Designing a minibinder for a Streptomyces GntR family regulator

The starting design was a 63-residue minibinder set against a GntR family transcriptional regulator from Streptomyces, possibly a single domain of it.

Target: MARLLGVEAGASVVVRRRIMYLDEQPCELTDSYYPARIAAGTGLADTAKIRGGAVALLAQLGYVGERVREDVTARMPDRQERELLRTGELEPVMCLERVVFDGDDRPIQADLITMPAHRQRLRYELRMG

Starting binder: QYRQVDLDAVKYKEYVVIHELAGSEKSDEEELEERKKALAEAPVVTLDPDDDPDDYNIDLYRQ

Here is the predicted structure of the unmutated complex.
Amino acid sequence: MARLLGVEAGASVVVRRRIMYLDEQPCELTDSYYPARIAAGTGLADTAKIRGGAVALLAQLGYVGERVREDVTARMPDRQERELLRTGELEPVMCLERVVFDGDDRPIQADLITMPAHRQRLRYELRMG
Amino acid sequence: QYRQVDLDAVKYKEYVVIHELAGSEKSDEEELEERKKALAEAPVVTLDPDDDPDDYNIDLYRQ
């Protein structure tokens, strides 16, 4: 994770960990990482709900995302993922690594998103031109 | 035509951890138990697009 955020080993981070349910079934695990220099002492480091979302809060703090990189892989879930997501015996997970960069190409947020492949779809729809 | 999931059917639990990226000495089983405990204590929140706009801006859909 330090490499994705461009921080040194031993640097502190704030992690917001979420599990999402669709119709009472787990459908996504998300770990969102913020450098402590950005997030400490802010609403990003508070368990309370961030009304309006983390993107708006980052922008209010002066950290505007300008570029996103997403890496998608698939694998069989580990024990933790099987227990938390209640995956089927032969159900793989899709893993999305997402990094948001500011206008100076500095990472301001990284996400690790794990989804049971039978209950989630990743869709990319882009305008050409 | 494509249709998105009914947002009223989507709920979540969330919690915050602050830690250093290096020097963790916790085993995988200790981390799982801590995560399970934190999630058990976290309130269930119904997803609300006015308050949680980011959760549907990352192109994740149910089929």

Every structure and binding effect here was predicted by computer, not measured.

The binder's first strand ran alongside a target strand, with binder K11, K13, Y15, V17 and H19 making backbone hydrogen bonds to target Y21, I19, R17, V15 and V13. Its helix lay against the target helix bearing R79 to L84, a loop reached target K49 to V55, and a second strand touched target L122. Each round changed the best binder so far, the incumbent.

1. V17P, E29K and E31L made computed binding go down. The variant could not be placed reliably on the target, leaving only the old contacts as clues. Proline lacks an amide hydrogen and may have disrupted the backbone pairing with target V15, while lysine could not keep the salt bridge to target R79.

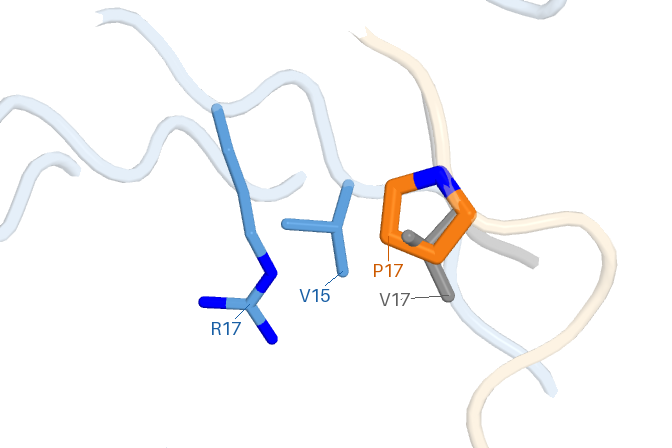
V17P beside target V15 and R17, with the old side chain gray, the new one orange and target residues blue. Here and below, any dashes link polar atoms that lie close in one sampled model; the text counts only contacts that most of the models share.

2. Y2D, K13D and E29W came out far behind in the prediction, with no dependable binding geometry. Binder Y2 had rested on target R121, binder K13 had paired with target I19, and binder E29 had bridged to target R79. Aspartate suits strands poorly and tryptophan has no charge, so several losses may have combined.

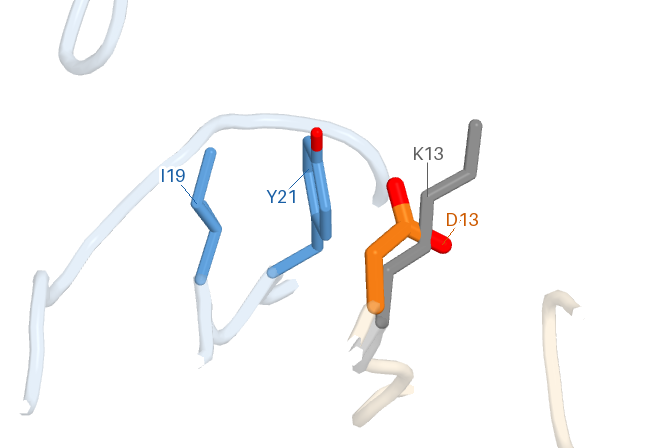
K13D with target I19 and Y21.

3. A9K, L21P and E25S were predicted to be tolerated, scarcely differing from the incumbent, which stayed. Binder P21 traded leucine's contacts with target M1, A2 and V13, and its backbone bond to target A11, for packing against target G10 and A11. A new hydrogen bond from binder E20 to target S12 may have helped compensate.

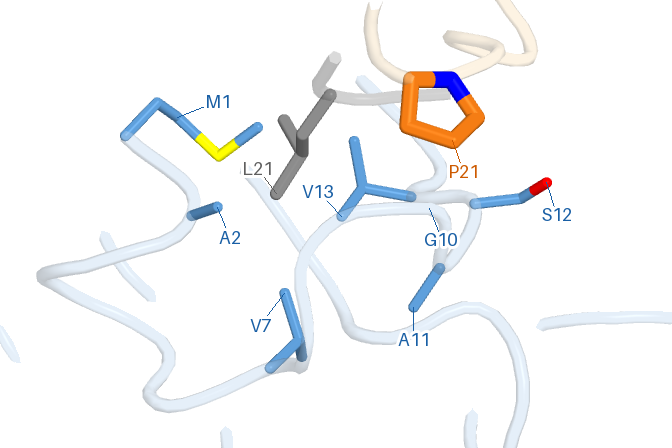
L21P among target M1, A2, G10, A11 and V13.

4. K13R, V16A and H19Q were expected to enhance affinity and were carried forward. The strand pairing survived, while binder R13 added packing against target Y21 and binder Q19 against target V15. The smaller binder A16 still touched target R16 and A45 and made a backbone hydrogen bond to target T47, perhaps by allowing a closer approach. No single change could be credited.

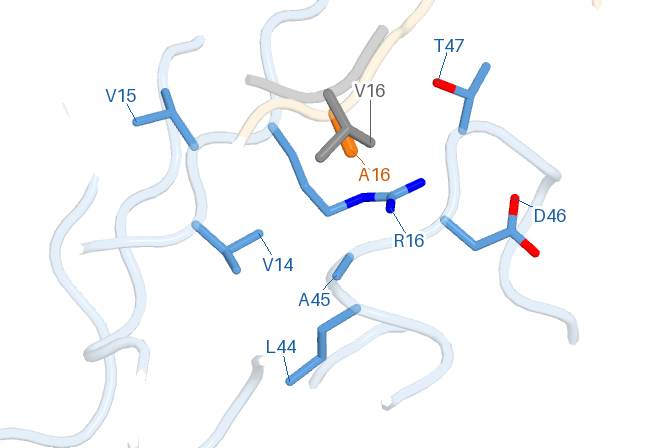
V16A near target R16, A45 and T47.

5. With Y2W and A9E, computed binding went up, and both joined the incumbent. Binder Y2 had by now only grazed target R123, whereas tryptophan lay against target R119, Q120 and R121. Binder E9 lost a backbone bond to target D23 and put a like charge near it. The broad ring looked the likelier contributor, though neither change was tried alone.

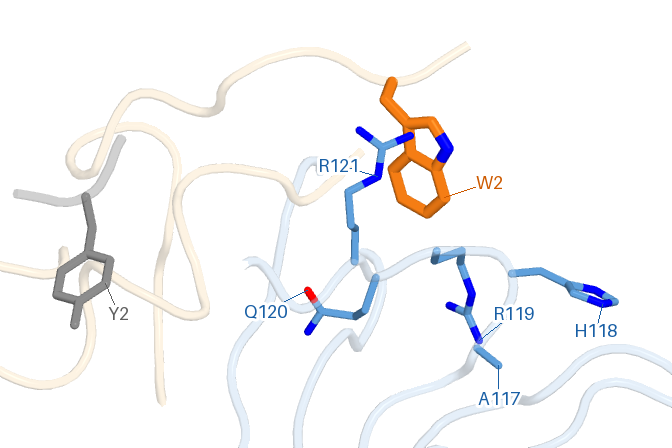
Y2W by target R119, Q120 and R121, with the old binder laid onto the new pose.

6. D54L and L60Y came out ahead in the prediction and were kept. Neither old residue had held a steady contact in the incumbent. Binder Y60 packed against target C27 and Q120 and hydrogen-bonded to target E28, suggesting a site suited to a ring with a polar tip. Binder L54 only brushed target R18 and M20.

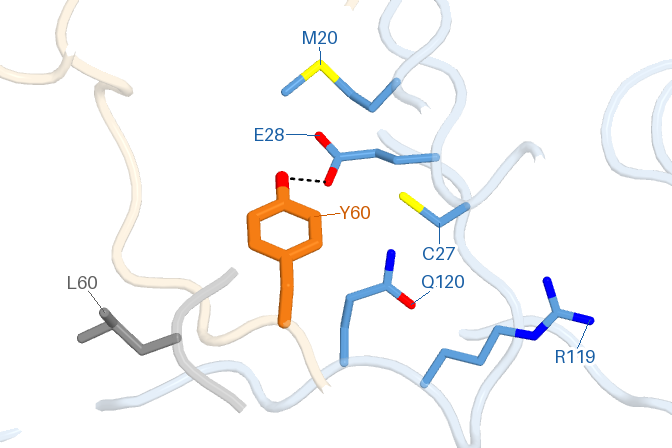
L60Y by target C27, E28 and Q120, with the old binder laid onto the new pose.

7. Y12I, P53F and N57P were predicted to be very damaging. Binder I12 retained tyrosine's contact with target R18 but no longer reached target M20, and binder F53 found no steady partner. Binder P57 kept its backbone bond to target R123, but binder D51 lost those to target G52 and G53. Moving a proline may have reshaped this loop.

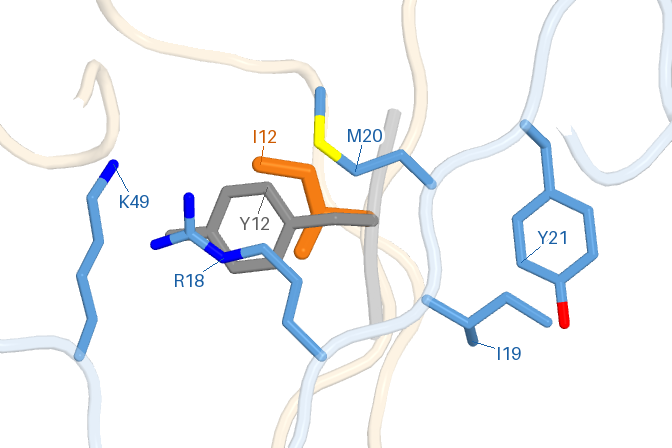
Y12I beside target R18 and M20.

8. E14P and Y60K sent computed binding sharply down, and no reliable complex emerged. Binder E14 had formed salt bridges with target R16 and R18, and proline removed that charge while probably distorting the strand. Lysine also replaced the ring that had rested on target C27 and Q120, so either change could have been responsible.

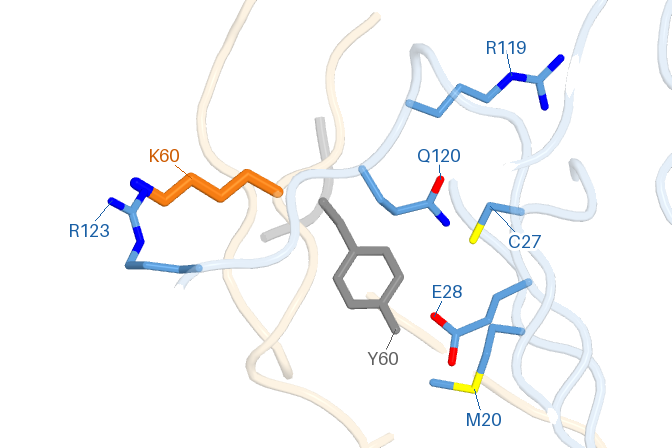
Y60K near target C27, E28 and Q120, with the variant laid onto the earlier design's pose.

9. E14W, I18L and D48Y were expected to reduce affinity greatly. Where the variant sat was uncertain. The acid facing target R16 and R18 was gone again, this time without a proline, which hinted that its charge mattered. The other changes clouded that reading, since binder I18 had packed against target V14 and binder D48 had skimmed target K49.

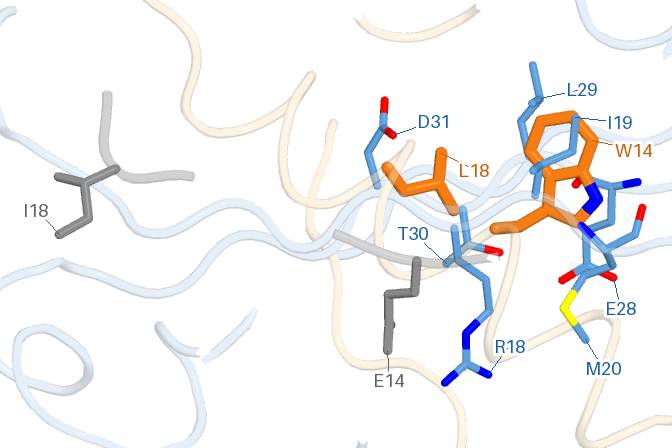
E14W and I18L, with the variant laid onto the earlier design's pose and target R18, I19 and M20 among the residues drawn.

10. E14R, D28P and R62K fell far behind in the prediction, again without a trustworthy placement. In the old arrangement, binder R14 would have faced target R16 and R18, probably turning attraction into repulsion. The round also put proline in the helix and altered the binder's salt-bridge partner for target D23.

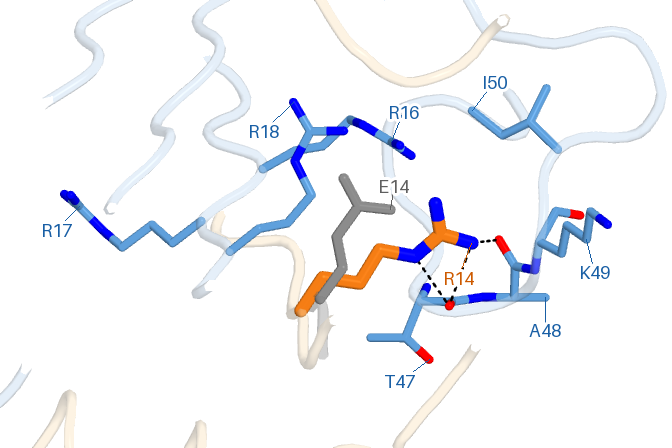
E14R with target R16, R18 and K49.

11. L21A, A22D and L39F were predicted to be advantageous and gave the next incumbent. Binder A21 shed some packing but kept the backbone bond to target A11. Binder D22 hydrogen-bonded to the backbone of target M1 and A2, where alanine had merely brushed target G10. Binder F39 extended leucine's contact with target I19 to target R17 and R18, and binder E31 gained a salt bridge to target R17. Polar and packing gains may both have helped.

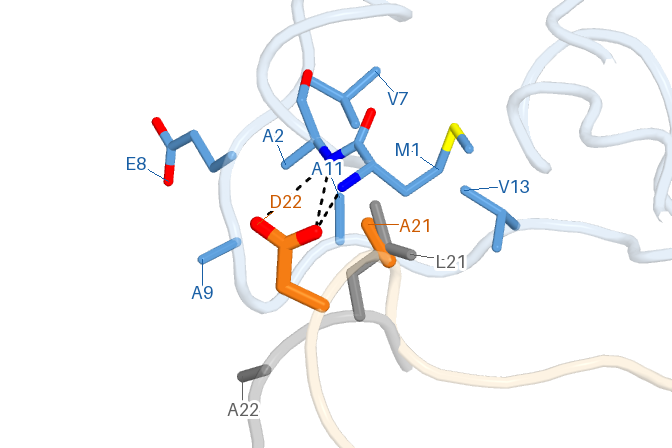
L21A and A22D beside target M1, A2 and A11.

12. Computed binding went down with G23E and R35Q. Binder position 23 had no steady contact before or after. Binder Q35 still lay against target R17, now without a like charge, but lost the salt bridge to target D31. That bridge may have outweighed the repulsion, although losing a flexible glycine could also have hurt.

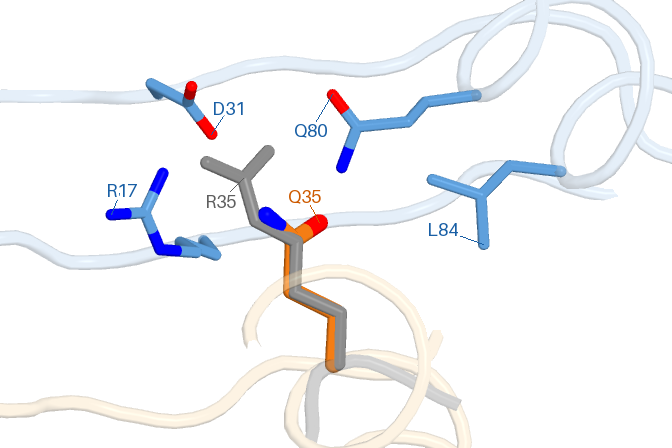
R35Q near target R17 and D31.

13. D52N and Y56G came out behind in the prediction. Binder D52 had formed a salt bridge with target R18, and the backbone of binder Y56 had bonded to target R123. Neither replacement held a steady contact, plausibly because asparagine lacked the charge and glycine loosened the loop.

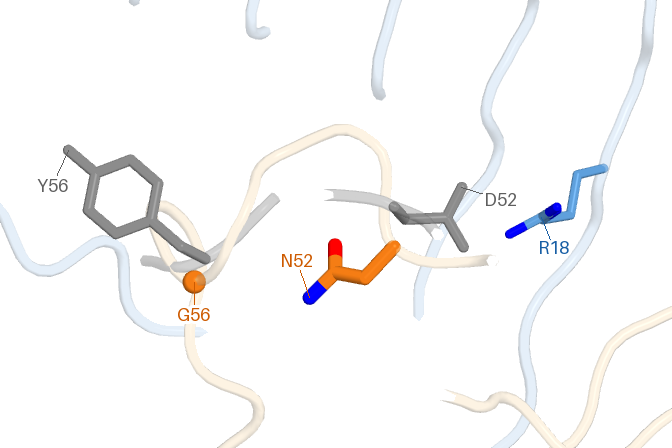
Y56G and D52N with target R18.

14. E9L, E29R and L54R were expected to reduce affinity substantially. Binder R29 put a positive charge beside target R79 in place of a salt bridge. Binder L54 had by now settled against target V55 and R98, and arginine lost both contacts, perhaps repelled by the latter. Binder position 9 remained on the fringe of the interface.

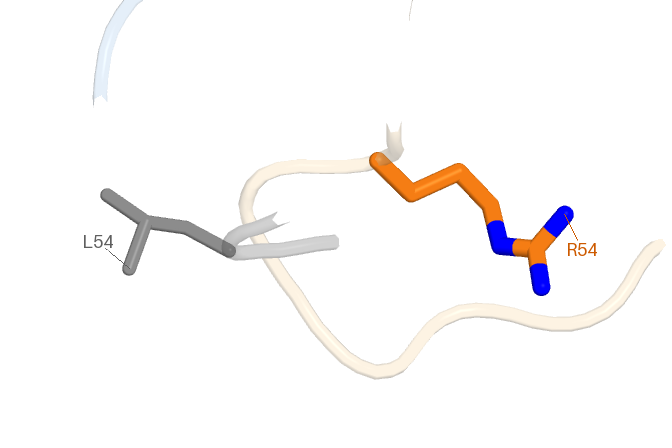
L54R, with the old binder laid onto the new pose and no target residue close enough to draw.

15. For E20A and R35W, computed binding went down steeply. Binder position 20 made only glancing contacts either way. Binder W35 packed against target R17 and L84 but, like glutamine earlier, offered no charge to target D31, suggesting that bulk could not replace the bridge. Binder Y56 and N57 also lost contacts with target R123.

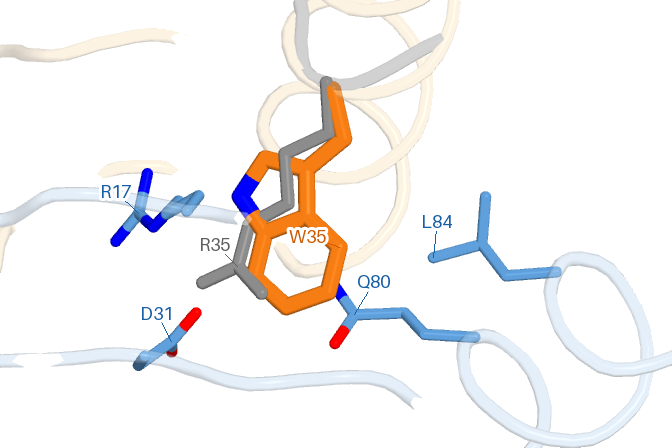
R35W among target R17, D31, Q80 and L84.

16. A16S, D22E and L32R were predicted to be highly damaging. Binder S16 exchanged alanine's contacts for a hydrogen bond to the backbone of target L44, and binder E22 lost the bonds to target M1 and A2. Binder R32 gained a salt bridge to target E83 but left target L84 and approached the positive target R79. This may explain why binder E29 lost its bridge there.

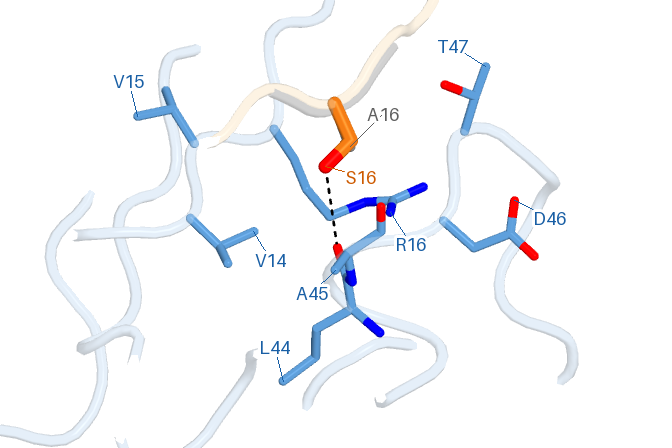
A16S near target R16, L44, A45 and T47.

17. D50L and D51G ended up behind the incumbent in the prediction. Binder D51 had bridged to target K49 and packed against target G52 and G53; glycine kept only a faint touch on target G52, and binder L50 had no steady partner. Salt bridges to target R79 and R98 also vanished, suggesting a wider shift.

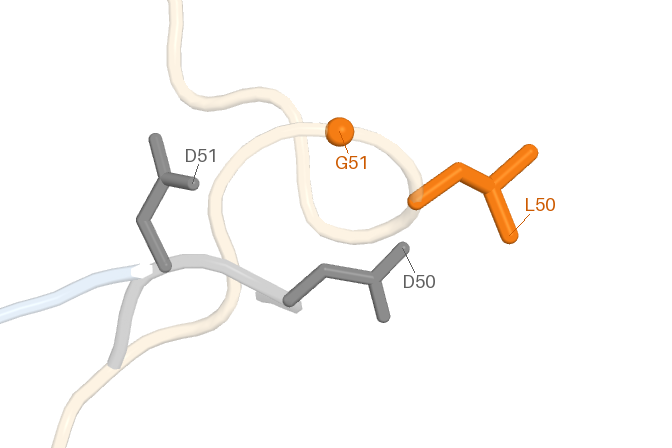
D51G and D50L, with the old binder laid onto the new pose and no target residue near enough to show.

The best design was the incumbent from round 11, which came out far ahead of the start in the prediction and had a confidently modelled interface. It carried Y2W, A9E, K13R, V16A, H19Q, L21A, A22D, L39F, D54L and L60Y.

Final binder: QWRQVDLDEVKYREYAVIQEADGSEKSDEEELEERKKAFAEAPVVTLDPDDDPLDYNIDYYRQ

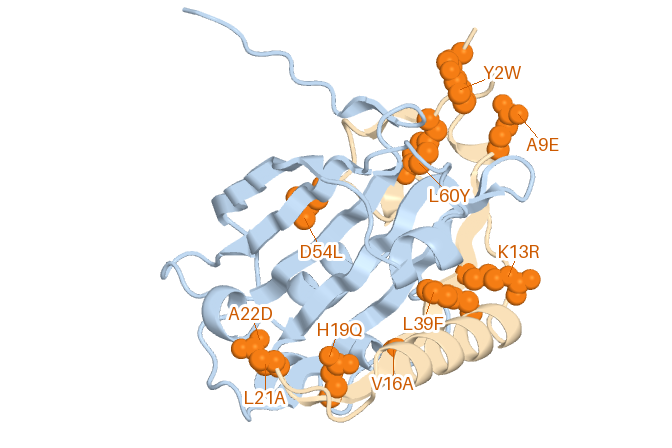
The final complex, with the target pale blue, the binder pale orange and side chains that differ from the start as orange spheres.

The predictions favored a binder that paired its backbone with two stretches of the target: binder residues 11 to 21 along target Y21 to A11, and binder N57, D59 and Y61 along target R123, R121 and R119. Because changes came in groups, side-chain preferences remained inferences. Favored designs had aromatic rings at binder positions 2, 12, 39 and 60, a small alanine at 16, and leucines at 32 and 54.

They also matched the target's charges. Binder E14 met target R16 and R18, binder E29 met target R79, binder D51 and D52 met target K49 and R18, and binder R35 met target D31. The predictions argued against removing those charges, putting proline in the first strand or glycine at binder positions 51 and 56, and placing new positive side chains beside the target's arginines at binder positions 14, 29, 32 and 54.